# Side-chain changes in a minibinder against a tetratricopeptide repeat protein

The target was a tetratricopeptide repeat protein from Alphaproteobacteria.

Target sequence: MNQNPSHRCPDADIAQLLGLAGTNDAELAARVVDLIRAYPSDERLHFLEGSLLAAGRDYEAAAKAMARAIELAPSFAIARFQLGFLQLTSGRPDAARATWASLRHAQGEDPLRFFVEGLDHLIRDEFDEAIRLLERGMAVNTQNAPLNHDMGLLIGEMRARQAGVGGDDGGDVSVASAAQQLLQQAALKSTRH

Starting binder: MYYEELLKYILSLDPDTISKEKLEIQMFYLFFNRKYYKDDEEFLKIFKRAVELYKENIKKEEK

Here is the predicted structure of the unmutated complex.
């Protein structure tokens, strides 16, 4: 009748897949395809497929795969966050806003809610509000240190742009140049999808 | 700016006390974003360590 009842990819196979990253990405990609055929309702595999497609700059297919992951597991919050970030950095801010909708309604001190609210302000060039919300998210986020690292980089870029927008020709030129270099590399990587 | 701090953090994690969900969240985030980190070698160390922690974590749960 249906082939959806809880047939999950074993965690060990997920771990083996991820162990191929950086050393044999071609086999990684082939293995993801095979595992999706065996476990078509395991949302983690669709997220991994979307991540590979984004790395290959197939942004439409990447978004489709990540949307499939969210359809299979609506509470897969990191996938929802990453899809919105992909949409934002590939020129679709309205889609990103829509994708993040359920994260905005999270209760309590939820770091992804704070991050999404901060990114909403960034989309509107409201840097002060964006920075405040990203900092709140980092302060409560004990679950994802790499994400805190990246939010800190984004705050740094916003602050550097505020200093340049202030029209100061003074002693911040060398600091802004270094911060611009770091953030331009991060922003280019973020927008190269 | 913080690869050394991020590596120090990942190295400090205990697979017996950190939840599988926390490890998965971080692995998936690192995997998606791997090409945006500054140095592939430093990122690879961080990511490989996260995957090794996950392997250790799931072995204990399966026993």
């Amino acid at each position: 009748m249906n082939q959806n009842p809880s047939h999950r990819c074993p965690d060990a196979d997920i771990a083996q897949l991820l162990g191929l990253a950086g050393t044999n990405d071609a086999e990684l990609a082939a293995r993801v395809v095979d595992l999706i055929r065996a476990y078509p309702s395991d949302e983690r595999l669709h997220f991994l497929e979307g991540s590979l497609l984004a790395a290959g700059r197939d942004y439409e297919a990447a978004a489709k795969a990540m949307a499939r992951a969210i359809e299979l597991a609506p509470s897969f919050a990191i996938a929802r966050f990453q899809l919105g970030f992909l949409q934002l950095t590939s020129g679709r801010p309205d889609a990103a806003r829509a994708t993040w909708a359920s994260l905005r309604h999270a209760q309590g001190e939820d770091p992804l809610r704070f991050f999404v609210e901060g990114l909403d302000h960034l989309i509107r060039d409201e840097f002060d509000e964006a920075i405040r919300l990203l900092e709140r998210g980092m302060a409560v986020n004990t679950q994802n240190a790499p994400l805190n690292h990246d939010m800190g980089l984004l705050i740094g870029e916003m602050r550097a742009r505020q200093a340049g927008v202030g029209g100061d020709d003074g002693g911040d030129v060398s600091v802004a140049s270094a911060a611009q270099q770091l953030l331009q590399q991060a922003a280019l990587k973020s927008t190269r999808h | 700016m913080y690869y050394e701090e991020l590596l120090k953090y990942i190295l400090s994690l205990d697979p017996d006390t950190i939840s599988k969900e926390k490890l998965e969240i971080q692995m998936f985030y690192l995997f998606f974003n791997r090409k945006y980190y500054k140095d592939d070698e430093e990122f690879l160390k961080i990511f490989k360590r996260a995957v090794e922690l996950y392997k250790e974590n799931i072995k204990k749960e399966e026993k």

All structures and outcomes described here were predicted by computation, and none was measured experimentally.

## Step 1: Y54F

Y54F left predicted binding about unchanged, and the starting design remained the baseline. In binder helix 3, Tyr54 had packed against target Asp11 and Ala15 and hydrogen-bonded to Asp11. Phenylalanine kept the packing without the bond, suggesting that the hydroxyl contributed little.

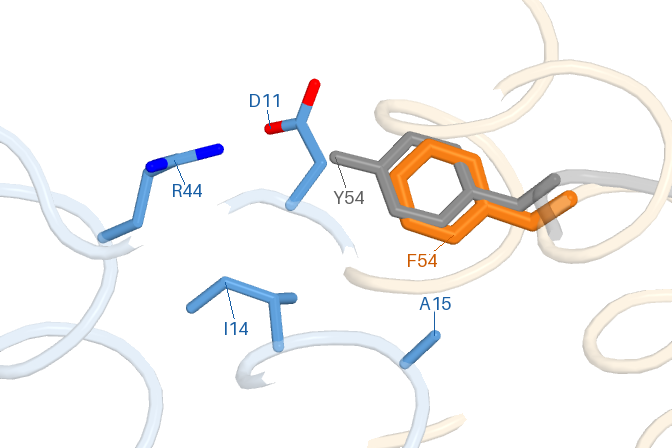
Y54F beside target Asp11, Ile14, Ala15 and Arg44, with the old side chain gray, the new one orange and target residues blue. Here and below, any dashes link polar atoms that lie close in one sampled model; the text counts only contacts that most of the models share.

## Step 2: Y37N

Y37N was predicted to weaken binding greatly. Tyr37, in binder helix 2, had only grazed target Asp150, yet with the smaller, polar asparagine no reliable complex emerged. So slight a contact did not explain the loss.

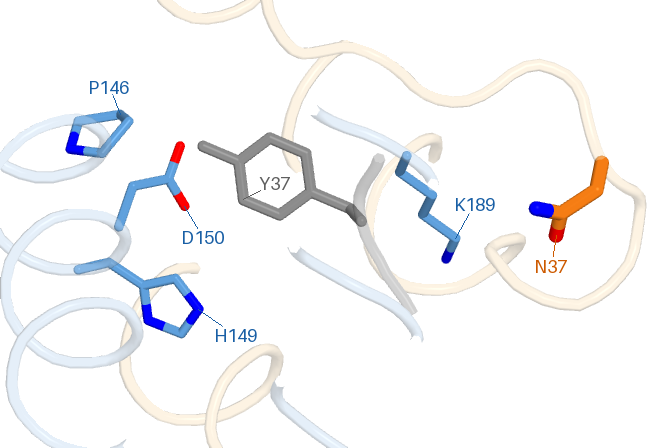
Y37N, overlaid on the earlier pose, near target Pro146, His149 and Asp150.

## Step 3: K22Y+K35D+K38Y+V51M

The K22Y+K35D+K38Y+V51M variant bound far less strongly than the baseline in the model, and its placement was uncertain. In binder helix 2, Lys22 had hydrogen-bonded to the backbone of target Thr142, and Lys35 had rested on Ala55. Loop residue Lys38 had no stable contact, while Val51 skimmed target Ala15, Leu18 and Gly19. Charge reversal or added bulk could have been responsible, but the mutations were not separated.

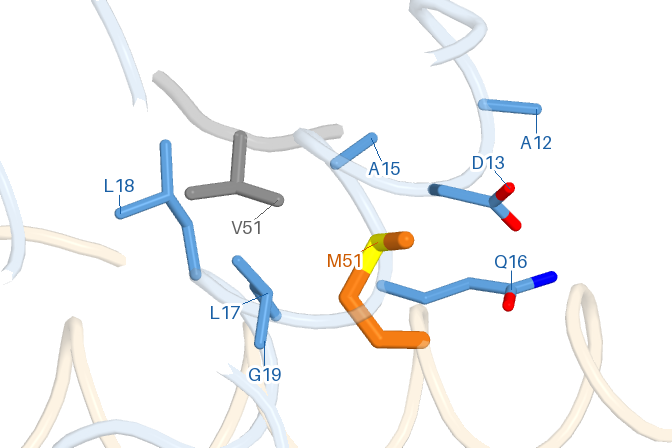
V51M, overlaid on the earlier pose, near target Ala15, Leu18 and Gly19.

## Step 4: Y37Q

The binder with Y37Q was expected to bind much less avidly than the baseline. Glutamine reached further than asparagine but likewise gave no dependable pose, so a longer amide did not appear to replace the ring near target Asp150.

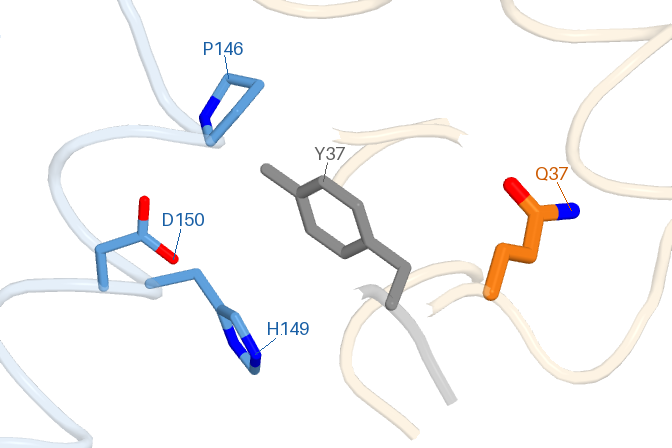
Y37Q near target Pro146, His149 and Asp150.

## Step 5: Y37T

Once Y37T was made, the predicted grip on the target was far looser. Threonine retained a hydroxyl on a short, branched side chain, and again the binder could not be placed reliably. The ring may have supported the binder's own structure, which its faint contact with target Asp150 would not reveal.

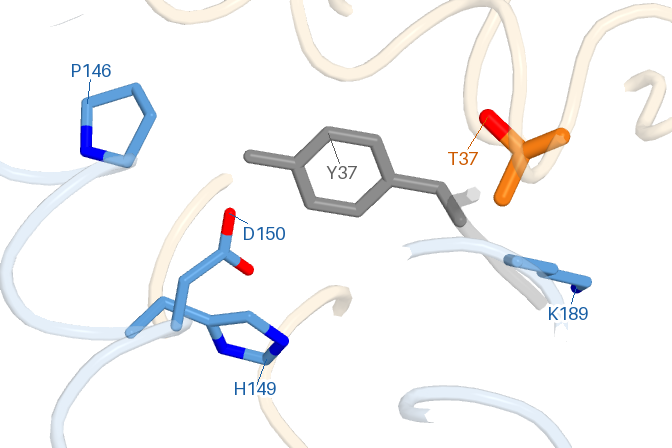
Y37T, overlaid on the earlier pose, near target Pro146, His149 and Asp150.

## Step 6: Y37F

Y37F improved predicted binding and became the baseline. Phe37 formed a backbone-to-backbone hydrogen bond with target Ser190. Binder Tyr2 gained packing on Ser190, Leu44 met target Gly22, and Lys48 bonded to the Ala21 backbone, although binder Tyr3, Leu6 and Phe31 each gave up some packing. With the polar replacements in view, position 37 seemed to favor an aromatic ring without the hydroxyl. Because the new bond involved only backbone atoms, the side chain's benefit was probably indirect.

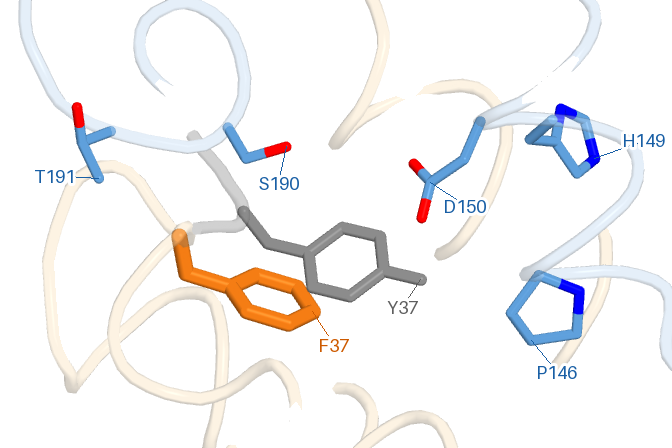
Y37F near target Pro146, Asp150, Ser190 and Thr191.

## Step 7: I58M

I58M was predicted to weaken binding sharply. In binder helix 3, methionine kept isoleucine's packing on target Asp11 and also reached Ala12, so local contacts offered no explanation. Further away, binder Lys48 lost its hydrogen bonds to target Ala21 and Thr23, perhaps reflecting a change in how the helix sat.

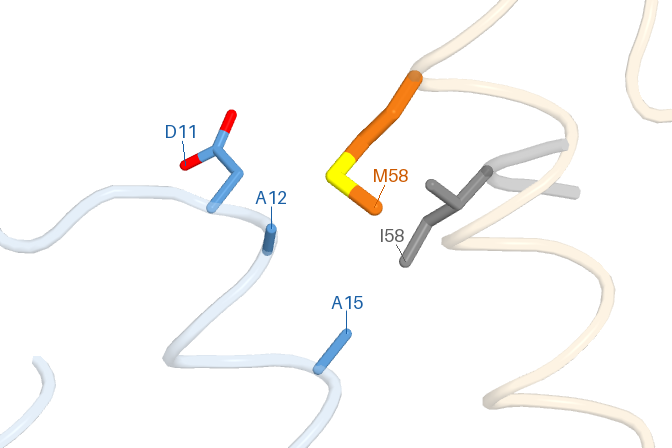
I58M beside target Asp11, Ala12 and Ala15.

## Step 8: F32N+N33S+K38Q+Y54L

Modelled binding of F32N+N33S+K38Q+Y54L was far weaker than that of the baseline, and the pose shifted. Binder Phe32 had packed against target Phe47, Ser51, Met66 and Gln82; asparagine hydrogen-bonded to Ser51 but no longer reached Met66. Ser33 picked up target Pro146, whereas Gln38 lost the contacts with Ser190 and Thr191, and Leu54 lost Asp11. Removing aromatic surface was a plausible cost, though no mutation was isolated.

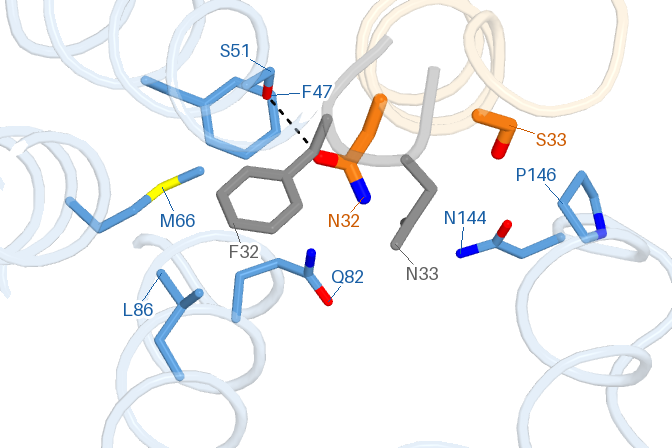
F32N+N33S among target Phe47, Ser51, Met66, Gln82 and Pro146.

## Step 9: K35R

The binder with K35R was expected to bind about as avidly as the baseline, which was retained. Lys35 had hydrogen-bonded to target Tyr59, while arginine packed against Tyr59 and Ala54. Either long, positively charged side chain apparently suited this helix 2 position.

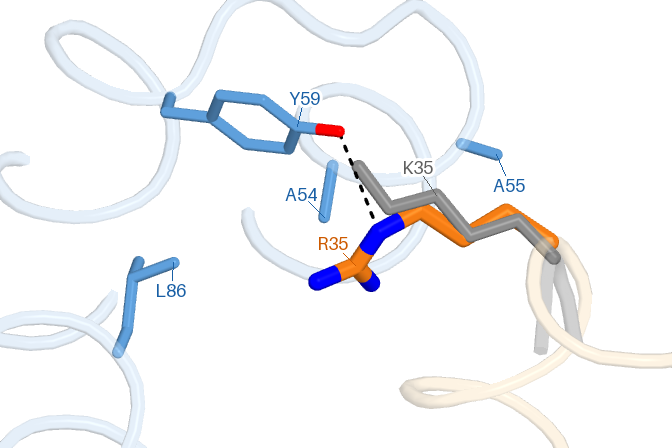
K35R beside target Ala54, Ala55 and Tyr59.

## Step 10: L30K

With L30K, the computed grip loosened greatly and no credible pose remained. Leu30, in binder helix 2, had packed on target Pro146. A proline ring offers nonpolar surface and nothing to balance a charge, which probably made lysine a poor partner.

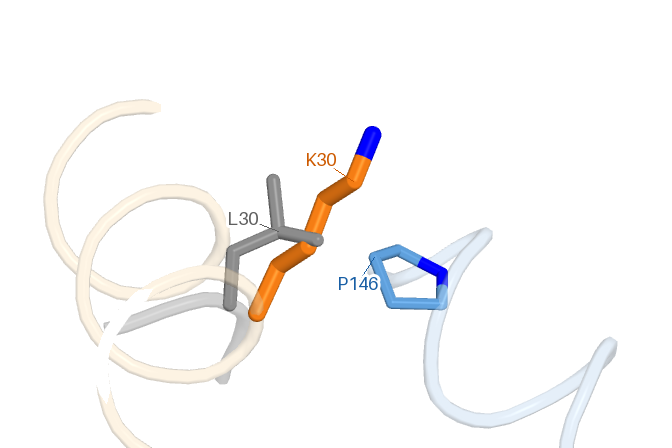
L30K beside target Pro146.

## Step 11: Y29F+F32Y+K55T+I58Y

Y29F+F32Y+K55T+I58Y greatly weakened predicted binding and displaced the binder. Its Tyr29 had hydrogen-bonded to target Asp150 and packed against Gln82, Asn144, Pro146 and Leu147; phenylalanine retained only Asn144. Tyr32 exchanged target Phe47 for Ala54, Thr55 drew back from Ala15, and Tyr58 spread over Asp11, Ala12 and Ala15. The loss at position 29 was conspicuous, but could have been either a cause or a consequence of the shift.

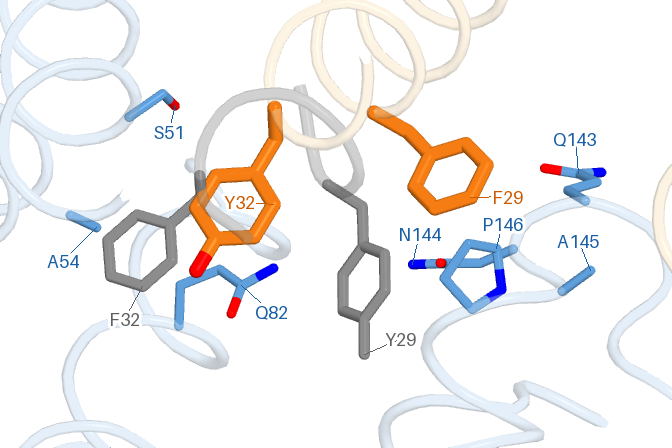
Y29F+F32Y near target Ser51, Ala54, Gln82, Asn144 and Pro146.

## Step 12: Y2F+E5R+Q26G+R34M

Y2F+E5R+Q26G+R34M was predicted to reduce binding substantially. Near the binder's N-terminus, Phe2 lacked tyrosine's hydrogen bond to target Asp150, and Arg5 lost glutamate's bond to His149. Gly26 gave up glutamine's contacts from target Gln143 to Pro146, and Met34 could not form arginine's salt bridge with Asp25. Any of these losses might have contributed, as might glycine's tendency to destabilize a helix.

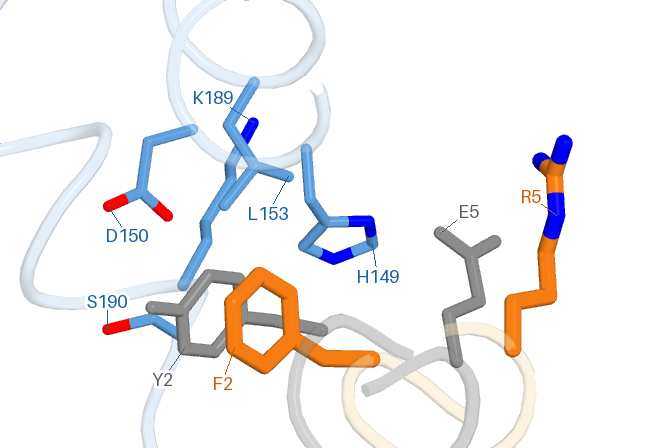
Y2F+E5R near target His149, Asp150, Leu153 and Ser190.

## Step 13: E5D+E24V+K38Q+L44I

The E5D+E24V+K38Q+L44I variant bound far less strongly in the prediction and had no trustworthy pose. In the baseline, binder Glu5 had bonded to target His149, Lys38 to the Ser190 backbone, and Leu44 had packed on Ala21 and Gly22. Binder Glu24 had formed a salt bridge with target Arg44 while lying close to the like-charged Asp11. Valine would remove attraction and repulsion together, and its share of the outcome was unresolved.

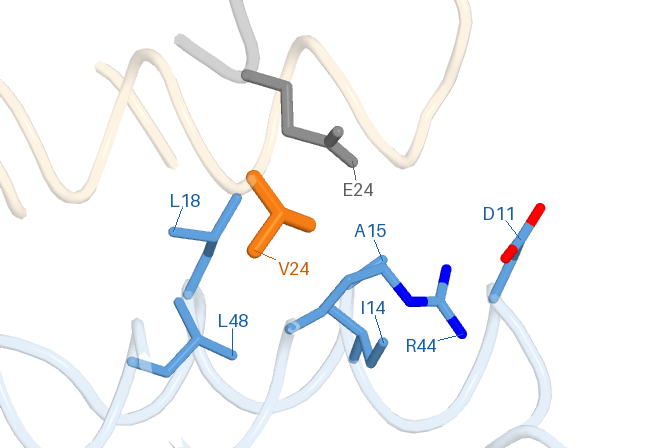
E24V near target Asp11, Leu18, Arg44 and Leu48.

## Step 14: K22I+Q26F+Y29H+K48P

The binder with K22I+Q26F+Y29H+K48P was expected to bind much less avidly. Ile22 and Phe26 lost the hydrogen bonds to the backbone of target Thr142 and Ala145, respectively. His29 bonded to the backbone of target Pro146 and Leu147 but lost Asp150. Pro48 abandoned target Ala21 and Thr23 and may also have distorted binder helix 3, so several explanations remained open.

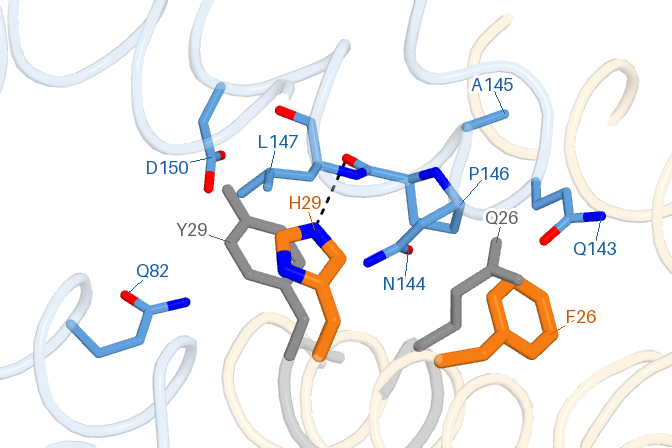
Q26F+Y29H near target Gln143, Asn144, Pro146, Leu147 and Asp150.

## Step 15: F47L

Once F47L was made, the modelled grip was far looser. Binder Phe47, in helix 3, had packed on target Leu18 and Ala21, whereas leucine scarcely reached Ala21. Hydrogen bonds from binder Gln26 and Lys48 to the target backbone also disappeared. This nonpolar patch seemed to need the reach of an aromatic ring.

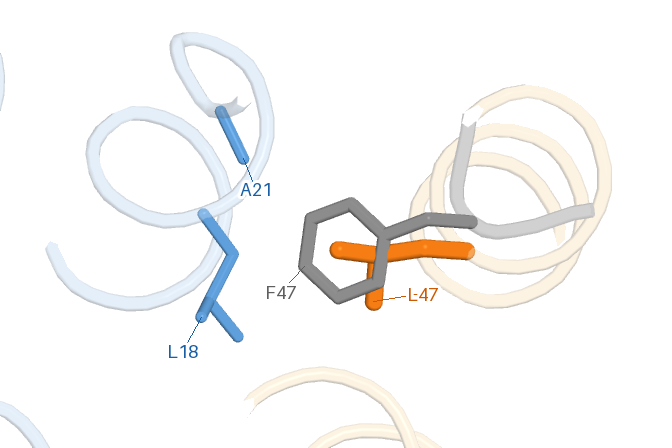
F47L beside target Leu18 and Ala21.

## Step 16: I25K+R34A+Y36R+F47Y

I25K+R34A+Y36R+F47Y improved predicted binding and became the baseline, in a shifted pose. Binder Arg36 traded tyrosine's contacts around target Ser190 for packing on Pro146 and a salt bridge with Asp150. Tyr47 preserved the ring's packing on target Leu18 and Ala21 and added a hydrogen bond to the Leu18 backbone. Ala34 rested on target Ser51, forfeiting the Asp25 salt bridge, and Lys25 lost isoleucine's packing on Gln143 and Asn144. The new polar contacts may have outweighed these losses, but the gain belonged to the combination.

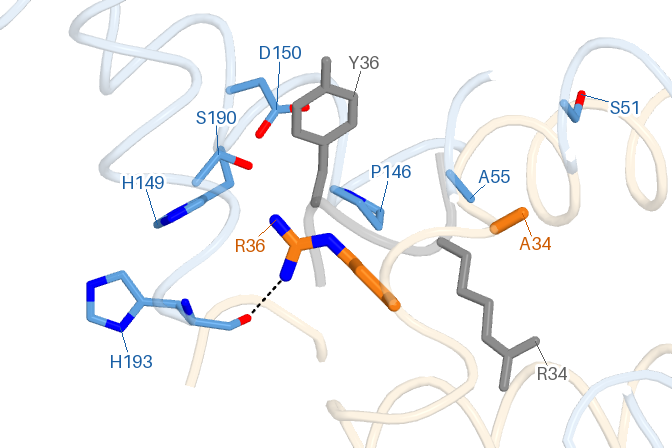
R34A+Y36R, with the old binder overlaid on the new pose, near target Ser51, Pro146, Asp150 and Ser190.

## Step 17: F43V

F43V was predicted to weaken binding severely. Phe43, in binder helix 3, had packed on target Pro146, and valine made no lasting contact. Aromatic rings stack well against proline, and valine was probably too short to substitute.

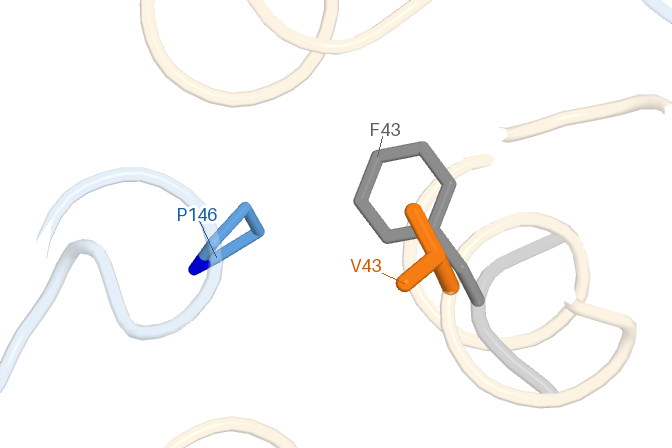
F43V near target Pro146.

## The final design and the target's preferences

The best design came from step 16 and carried I25K+R34A+Y36R+F37 in place of the original Ile25, Arg34, Tyr36 and Tyr37, together with F47Y. Its interface was modelled with confidence, and its predicted binding was far stronger than at the start.

Final binder: MYYEELLKYILSLDPDTISKEKLEKQMFYLFFNAKRFKDDEEFLKIYKRAVELYKENIKKEEK

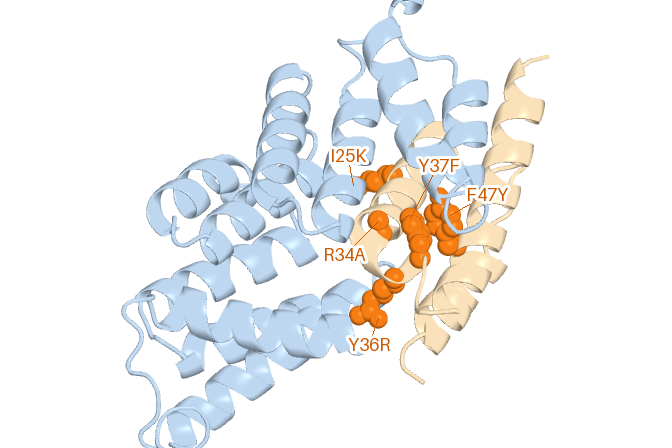
The final complex, with the target pale blue, the binder pale orange and side chains that differ from the start shown as orange spheres.

The predictions favored an aromatic core on binder helix 2. Phe28 and Phe31 covered the target surface around Leu18, Phe47, Leu48 and Leu52, although neither was varied, and Phe32 met Ile78, Phe81, Gln82 and Leu147. Single mutations gave the clearest support for phenylalanine at binder position 37, a ring at 47 against target Leu18, and a ring at 43 against Pro146. Leucine at 30 and isoleucine at 58 were preferred to lysine and methionine, respectively.

Around this core, the favored design paired binder Lys20 with target Asp11, Glu24 with Arg44, and Lys35 and Arg36 with Asp150. Binder Tyr9, Gln26 and Asn33 hydrogen-bonded to the target's Gln143–Asn144 loop. In earlier poses, arginine was tolerated at 35 and phenylalanine at 54.

The predictions argued against small polar residues at 37, a charge at 30, and smaller aliphatic replacements for the rings at 43 and 47. Mutations that removed several hydrogen bonds to the target at once also tended to fare poorly, although their individual costs remained unknown.